The site on this Asp23/Gls24 family envelope stress response protein from Actinomycetota poses a mixed chemical problem. Nonpolar side chains on its helices lie beside loops carrying glutamates and a tyrosine, so a nanobody has to deal with grease, charge and exposed backbone together. All structures and binding outcomes here were computed, and none was measured.

Target: MTEYLIATSVLEAIVRGSMENDGRMRFHSSLPLLRSHPVEIAVVEEKCNVTVHLDARLGENLPGLAAEARQKIASALGRMTGLTVATVDVVFSGVYPSGT

Starting nanobody: QLQLVESGGGLVQAGGSMRLSCAASGSISTIYQGWHRQAPGKQRELVAAIVDDRIVYDDSVKGRFTISRDNTKNTVYLQMNSLKVEDTAVYYCARAPGVRLSRGGYWGQGTQVTVSS

The two are predicted to dock like this:
Amino acid sequence: MTEYLIATSVLEAIVRGSMENDGRMRFHSSLPLLRSHPVEIAVVEEKCNVTVHLDARLGENLPGLAAEARQKIASALGRMTGLTVATVDVVFSGVYPSGT
Amino acid sequence: QLQLVESGGGLVQAGGSMRLSCAASGSISTIYQGWHRQAPGKQRELVAAIVDDRIVYDDSVKGRFTISRDNTKNTVYLQMNSLKVEDTAVYYCARAPGVRLSRGGYWGQGTQVTVSS
Repeated sequence: MTEYLIATSVLEAIVRGSMENDGRMRFHSSLPLLRSHPVEIAVVEEKCNVTVHLDARLGENLPGLAAEARQKIASALGRMTGLTVATVDVVFSGVYPSGT
Repeated sequence: QLQLVESGGGLVQAGGSMRLSCAASGSISTIYQGWHRQAPGKQRELVAAIVDDRIVYDDSVKGRFTISRDNTKNTVYLQMNSLKVEDTAVYYCARAPGVRLSRGGYWGQGTQVTVSS
């Protein structure tokens, strides 16, 4: 008997890492006093459901970014955990200026 | 084949500091390098990990514990500061090719950390 639950903080780190180098979007952050939880994960019976709250760079194609974010997150979780990724919901909560 | 050798445990007074080391003999491509602990009567729980180069801490140790590694010595460290009695446990290091440790994970034998008041 050596099965250990994967800590939620480990799952969150995987999700954050999958998006870290994409300059077209970033995890949404809120007011400092209201702790932002831009990554929500629930795991039931080897299936995980993920919701992420992102901001998009101004001028990006949001449906396309959402599809890419789902792909990156699902791929990273599947590869690193072996869990079935049942859903990845992407919520764009804001936009930010491009670097020019 | 990988073997993990832990060192650095022992008895320490509350408020004190201690550094644990986990030297790996052998080579493995690993995604997960971490420290877990098991207190008497409790389940083994995560303390800190390096997961694909991203550091993760349990909330109970944030700001007090620091995980680090030295790839030239193939060694992972856990620096524990401001120790509390509730940190008393057997500390295990683990390495794995993924985060599901029951699948291809390696564990050290554990080192006792006892924090006295």

Numbering is sequential along each chain, with no antibody scheme. Every swap was made in the binder, on the best design so far, which I call the parent sequence.

The first mutant, R100S, replaced a CDR3 arginine that formed salt bridges with target E3 and E46. As far as predicted binding went, it was detrimental. No reliable placement emerged, perhaps because serine offered neither charge nor nonpolar bulk.

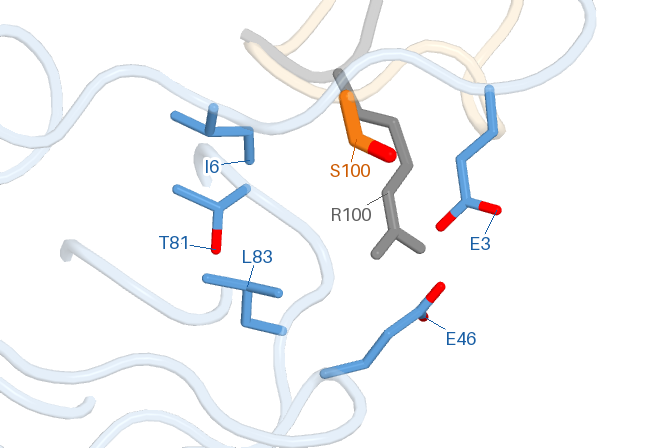
R100S near target E3, I6 and E46, with the old side chain gray, the new one orange and target residues blue. Only one of the repeated predictions is pictured each time, with dashes for its possible hydrogen bonds; the text follows the consensus of the predictions, so the two can differ.

V56T+R100H changed the same arginine along with a CDR2 valine resting on target S9. Its effect on modelled binding was to reduce it. The complex was too uncertain to interpret, though a short, mostly neutral histidine would be unlikely to preserve the salt bridges.

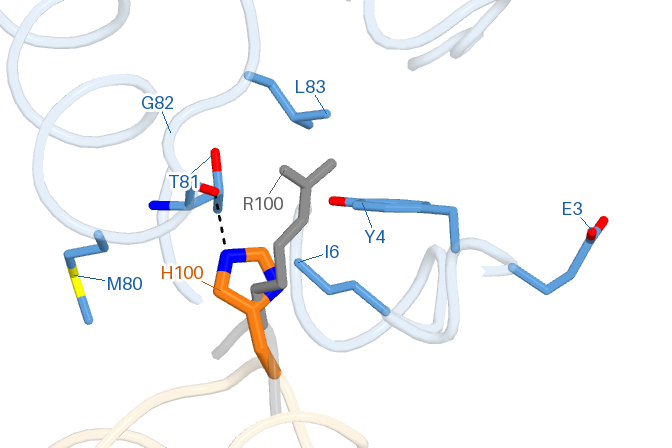
R100H near target E3, I6 and L83.

Next came V56L+V99W. Binder V56 touched target S9, while V99 in CDR3 sat among target I6, V10, I14 and T81 and made a backbone hydrogen bond to M80. Predicted affinity worsened. There was no dependable geometry, and tryptophan may have been too large for the recess, although either swap could have been responsible.

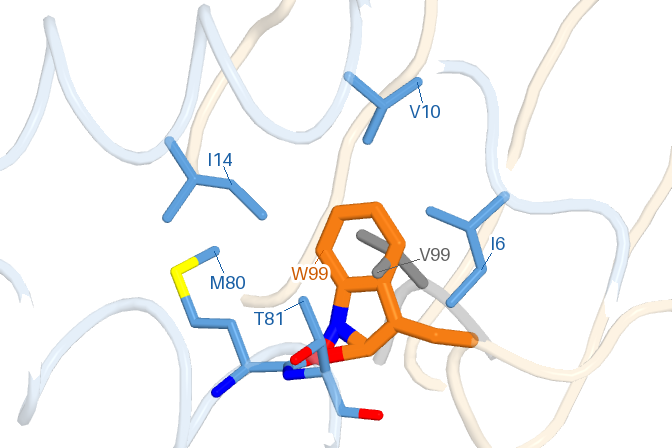
V99W among target I6, V10, I14, M80 and T81.

G98I+R100L replaced a CDR3 glycine that grazed target M80 and the arginine paired with target E3 and E46. Owing to these swaps, the modelled complex strengthened, and this became the parent sequence. I98 lay against target M80 and T81, L100 met target I6, and binder V51 gained target I14. Burying more nonpolar surface probably outweighed the lost salt bridges, which often contribute little when exposed to water.

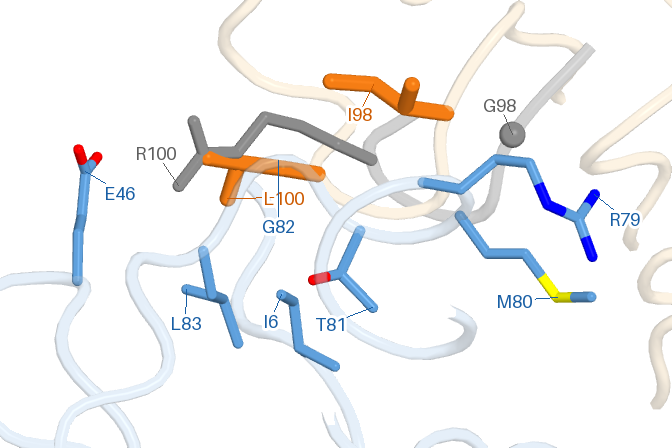
G98I+R100L beside target I6, M80 and T81.

I31T altered a CDR1 isoleucine leaning on target M80. The computed verdict was inconsequential, and I31 stayed. Threonine still reached M80, suggesting that a smaller branched side chain could supply this contact.

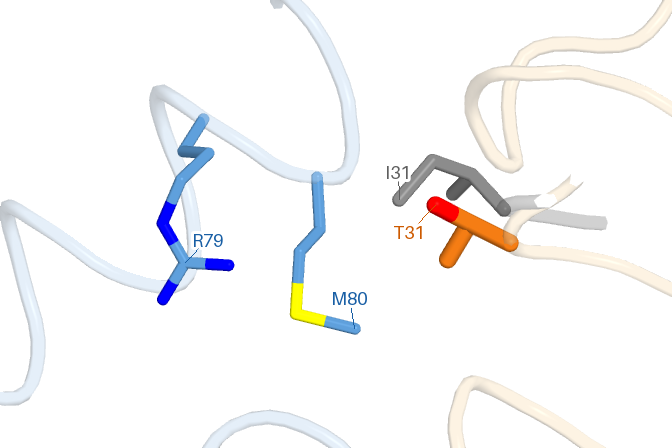
I31T beside target R79 and M80.

Y32L+V51L changed a CDR1 tyrosine touching target V10 and a CDR2 valine touching target V10 and I14. Relative to the parent sequence, it was predicted to bind far worse. Its placement was unresolved. Both new residues were hydrophobic, so I suspect that shape mattered against this helix.

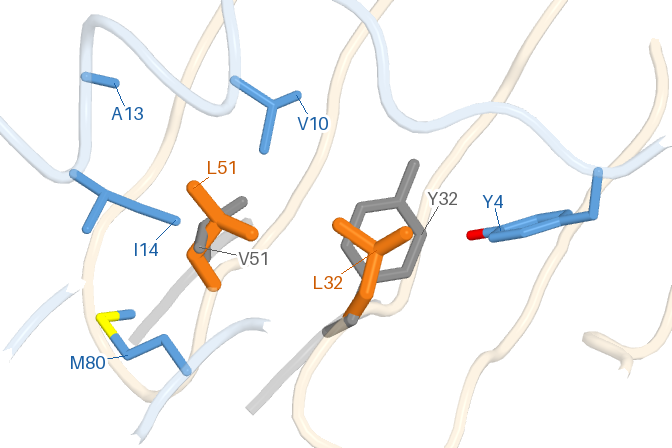
Y32L+V51L around target V10, A13 and I14.

I98T+V99I altered both CDR3 residues lying over target M80 and T81, with V99 also reaching I6, V10 and I14. For expected binding, the pair was strongly detrimental. No trustworthy contacts came out of it. Threonine may have put a hydroxyl against nonpolar surface, or isoleucine may have crowded the valine's recess.

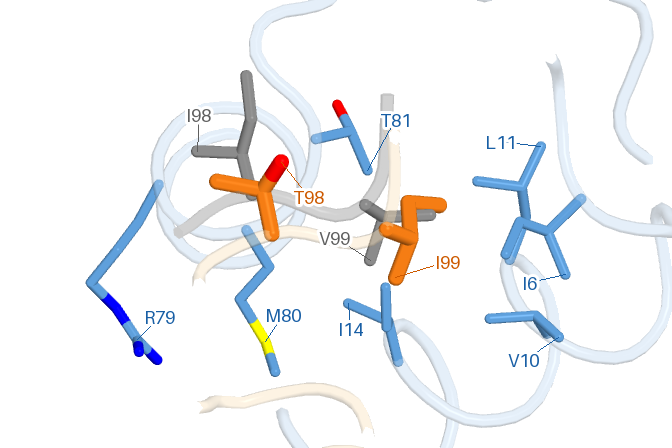
I98T+V99I near target V10, I14, M80 and T81.

R54I+V56I replaced the valine on target S9 and a CDR2 arginine that lay against target A13, hydrogen bonded to its backbone and paired with E20. The mutant reduced predicted binding. Its orientation was uncertain, but isoleucine's side chain could have made neither of the arginine's polar interactions, a plausible cost.

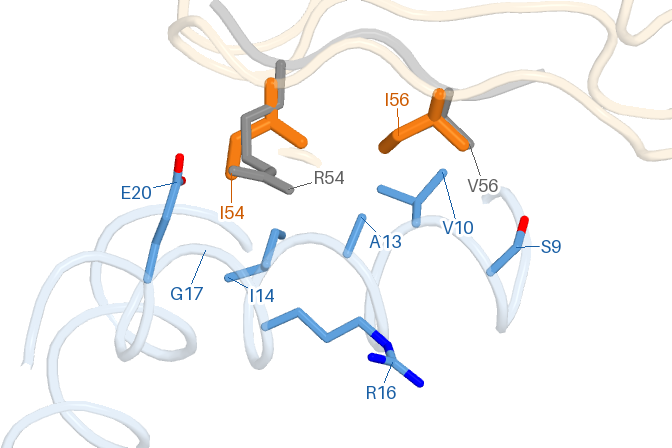
R54I+V56I along target S9, A13 and E20.

Then came Y32F+I98S, at the tyrosine on target V10 and the isoleucine on target M80 and T81. Computed affinity dropped. No clear binding mode emerged. Serine probably gave up nonpolar coverage, as threonine may have, though the missing tyrosine hydroxyl could also have mattered.

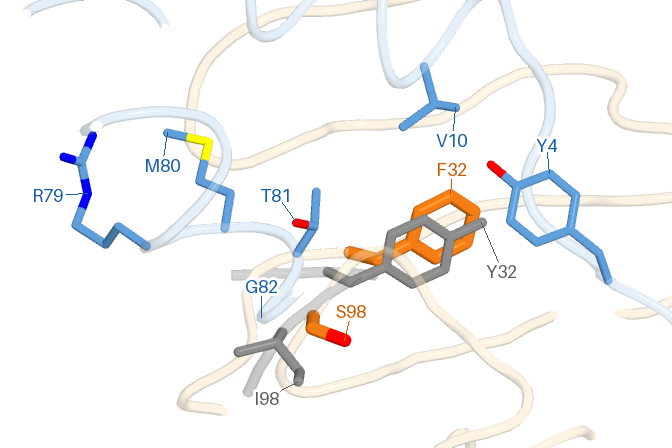
Y32F+I98S near target V10, M80 and T81.

S102M+R103L changed a CDR3 serine that brushed target E3 and an arginine salt bridged to target E46. With these swaps, the predicted complex weakened. The binder could not be placed reliably, and removing a positive charge beside acidic loops was one likely penalty.

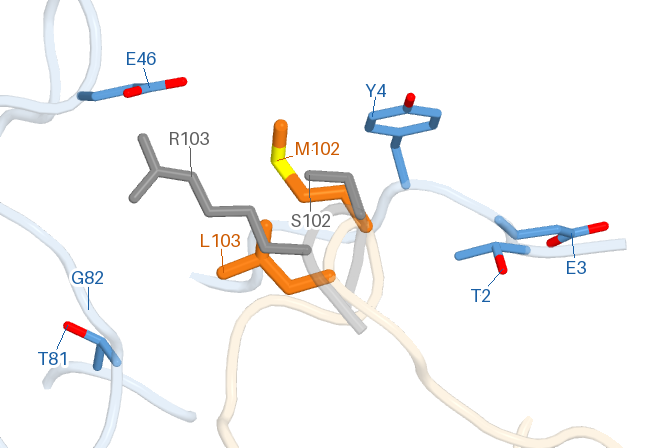
S102M+R103L near target E3, Y4 and E46.

D52P+S102A replaced a CDR2 aspartate against target M80 and the same serine near target E3. The computed verdict was heavily detrimental. There was no credible arrangement to inspect, but proline restricts the backbone and may have distorted CDR2. The alanine's share was unknown.

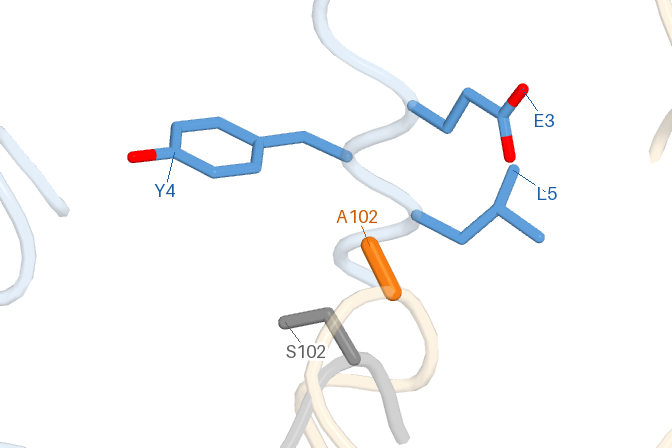
S102A beside target E3, Y4 and L5.

V99M changed only the valine nestled among target I6, V10, I14 and T81. It was expected to bind worse than the parent sequence. Its contacts could not be established, but with the tryptophan and isoleucine mutants it suggested a recess suited to a compact side chain.

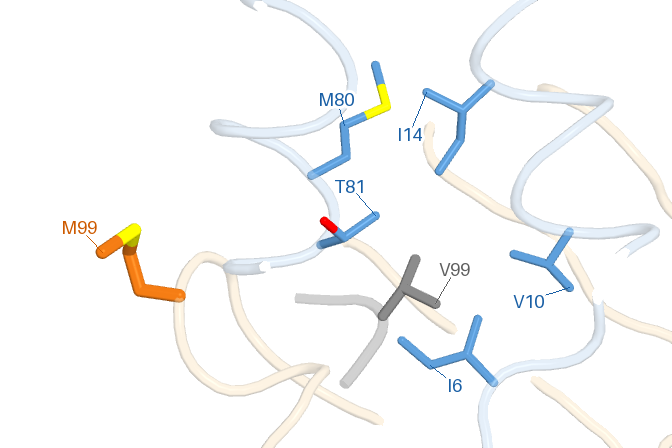
V99M laid onto the earlier design's pose, among target I6, V10, I14 and T81.

L101I+S102H replaced a CDR3 leucine with no consistent target contact and the serine skimming target E3. For predicted binding, this was strongly beneficial, and it became the parent sequence. I101 lay against target Y4 and hydrogen bonded to it through the backbone, while H102 hydrogen bonded to target E46. Binder Q43, V56 and L100 gained target L5, V10 and E46 respectively, although V99 lost target I6. Branching nearer the backbone and a longer polar neighbour may together have settled CDR3 against the target's loops.

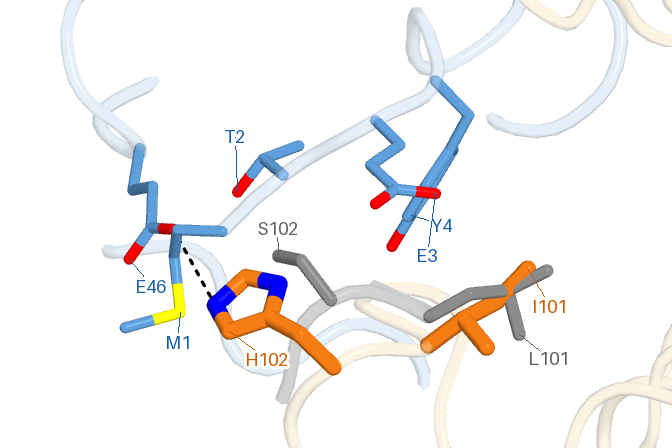
L101I+S102H beside target E3, Y4 and E46.

D52G removed the CDR2 side chain resting on target M80. It improved modelled binding and was carried forward. Glycine hardly reached M80, binder H102 gained a hydrogen bond to target Y4, and L100 lost its packing against target T81. Taking a carboxylate away from methionine may have helped, or glycine may have relaxed the turn in a way proline could not.

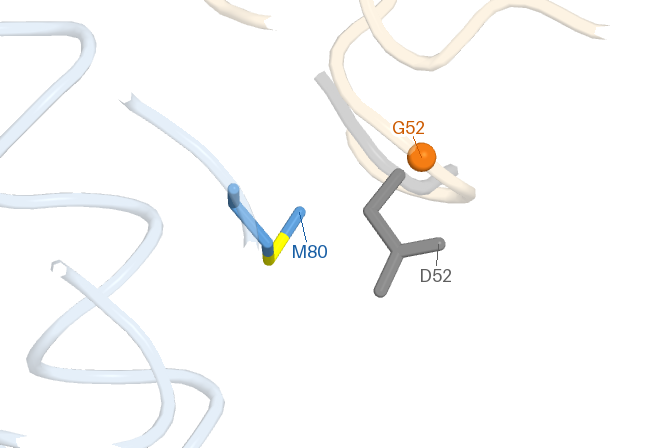
D52G beside target M80.

Next was S29P, at a CDR1 serine with no lasting target contact. Predicted affinity fell sharply. Proline made no steady contact either. Binder V99 regained target I6, but framework Q43 and R44 lost their hold on target Y4 and L5, including a backbone hydrogen bond. Local contacts did not explain this, though a stiffer CDR1 might have shifted the binder.

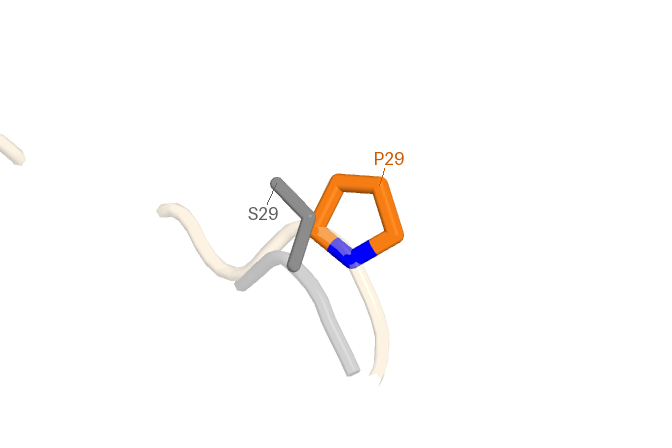
S29P, with no target residue close enough to draw.

I31S+H102L replaced the isoleucine on target M80 and the histidine hydrogen bonded to target Y4 and E46. Owing to the pair, the modelled complex weakened greatly. Its geometry remained unsettled. Leucine's side chain cannot hydrogen bond, making it a natural suspect, but serine may also have lost a contact that threonine had kept.

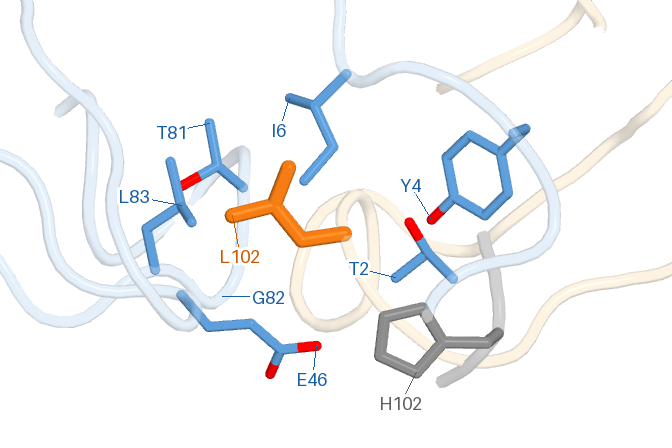
H102L laid onto the earlier design's pose, near target Y4 and E46.

I101V trimmed one carbon from the CDR3 residue holding target Y4. The predicted verdict was strongly detrimental. Valine kept no stable target contact, and the framework contacts from Q43 and R44 to target Y4 and L5 disappeared too. Since leucine had also lacked a steady contact here, both isoleucine's length and its branching probably mattered.

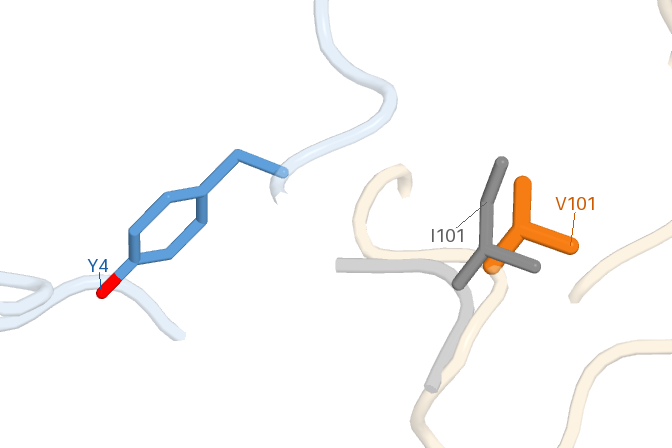
I101V beside target Y4.

L100R restored the original arginine where leucine touched target I6, E46, G82 and L83 and shared a backbone hydrogen bond with T81. Relative to the parent sequence, it was predicted to bind far worse. Arginine contacted target I6, T81 and L83, paired with E46 and hydrogen bonded to the G82 backbone, while binder V99 regained target I6. However, binder Q43 and R44 again let go of target Y4 and L5, so attractive local contacts apparently came at the expense of the wider fit.

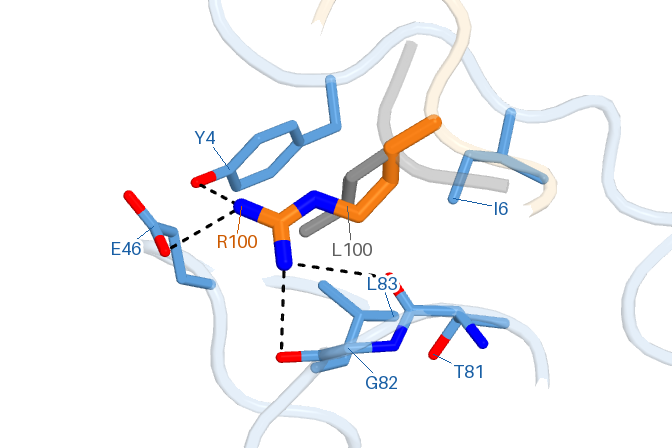
L100R among target I6, E46, T81, G82 and L83.

The best design overall carried D52G+G98I+R100L+L101I+S102H. It was predicted to bind far better than the start, with moderate confidence in its interface.

Final nanobody: QLQLVESGGGLVQAGGSMRLSCAASGSISTIYQGWHRQAPGKQRELVAAIVGDRIVYDDSVKGRFTISRDNTKNTVYLQMNSLKVEDTAVYYCARAPIVLIHRGGYWGQGTQVTVSS

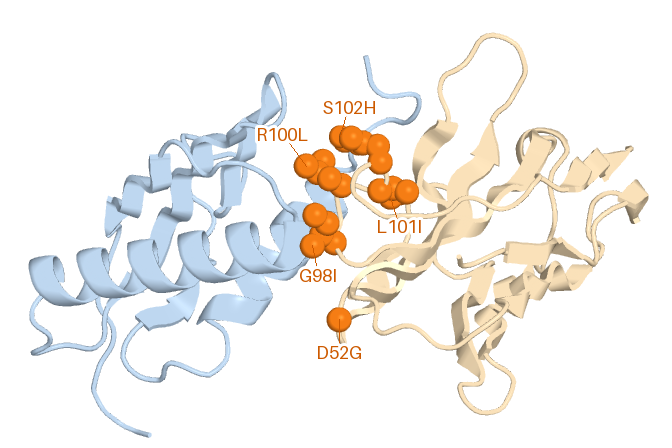
The whole final complex, with the target pale blue, the binder pale orange and side chains differing from the start as orange spheres.

The predictions favored a CDR3 with a closely fitted hydrophobic stretch followed by polar residues. Binder I98 covered target M80 and T81, compact V99 met V10, L100 reached I6 and L83, and I101 held Y4, with backbone hydrogen bonds securing the stretch. Binder H102 and R103 then supplied hydrogen bonding and positive charge toward target E46.

Around that core, the favored design kept binder Y32, V51 and V56 against the helix bearing target V10, R54 paired with target E20, and glycine at 52, while position 31 tolerated threonine. Framework residues 43 to 46 lay along target Y4, L5 and A7, and several large predicted losses coincided with that grip loosening. The predictions argued against enlarging V99, shortening I101, returning arginine to 100 or putting proline at 29. Less certainly, because those swaps came in pairs, they also disfavored proline at 52, small polar residues at 98, and purely nonpolar side chains at 54, 102 and 103.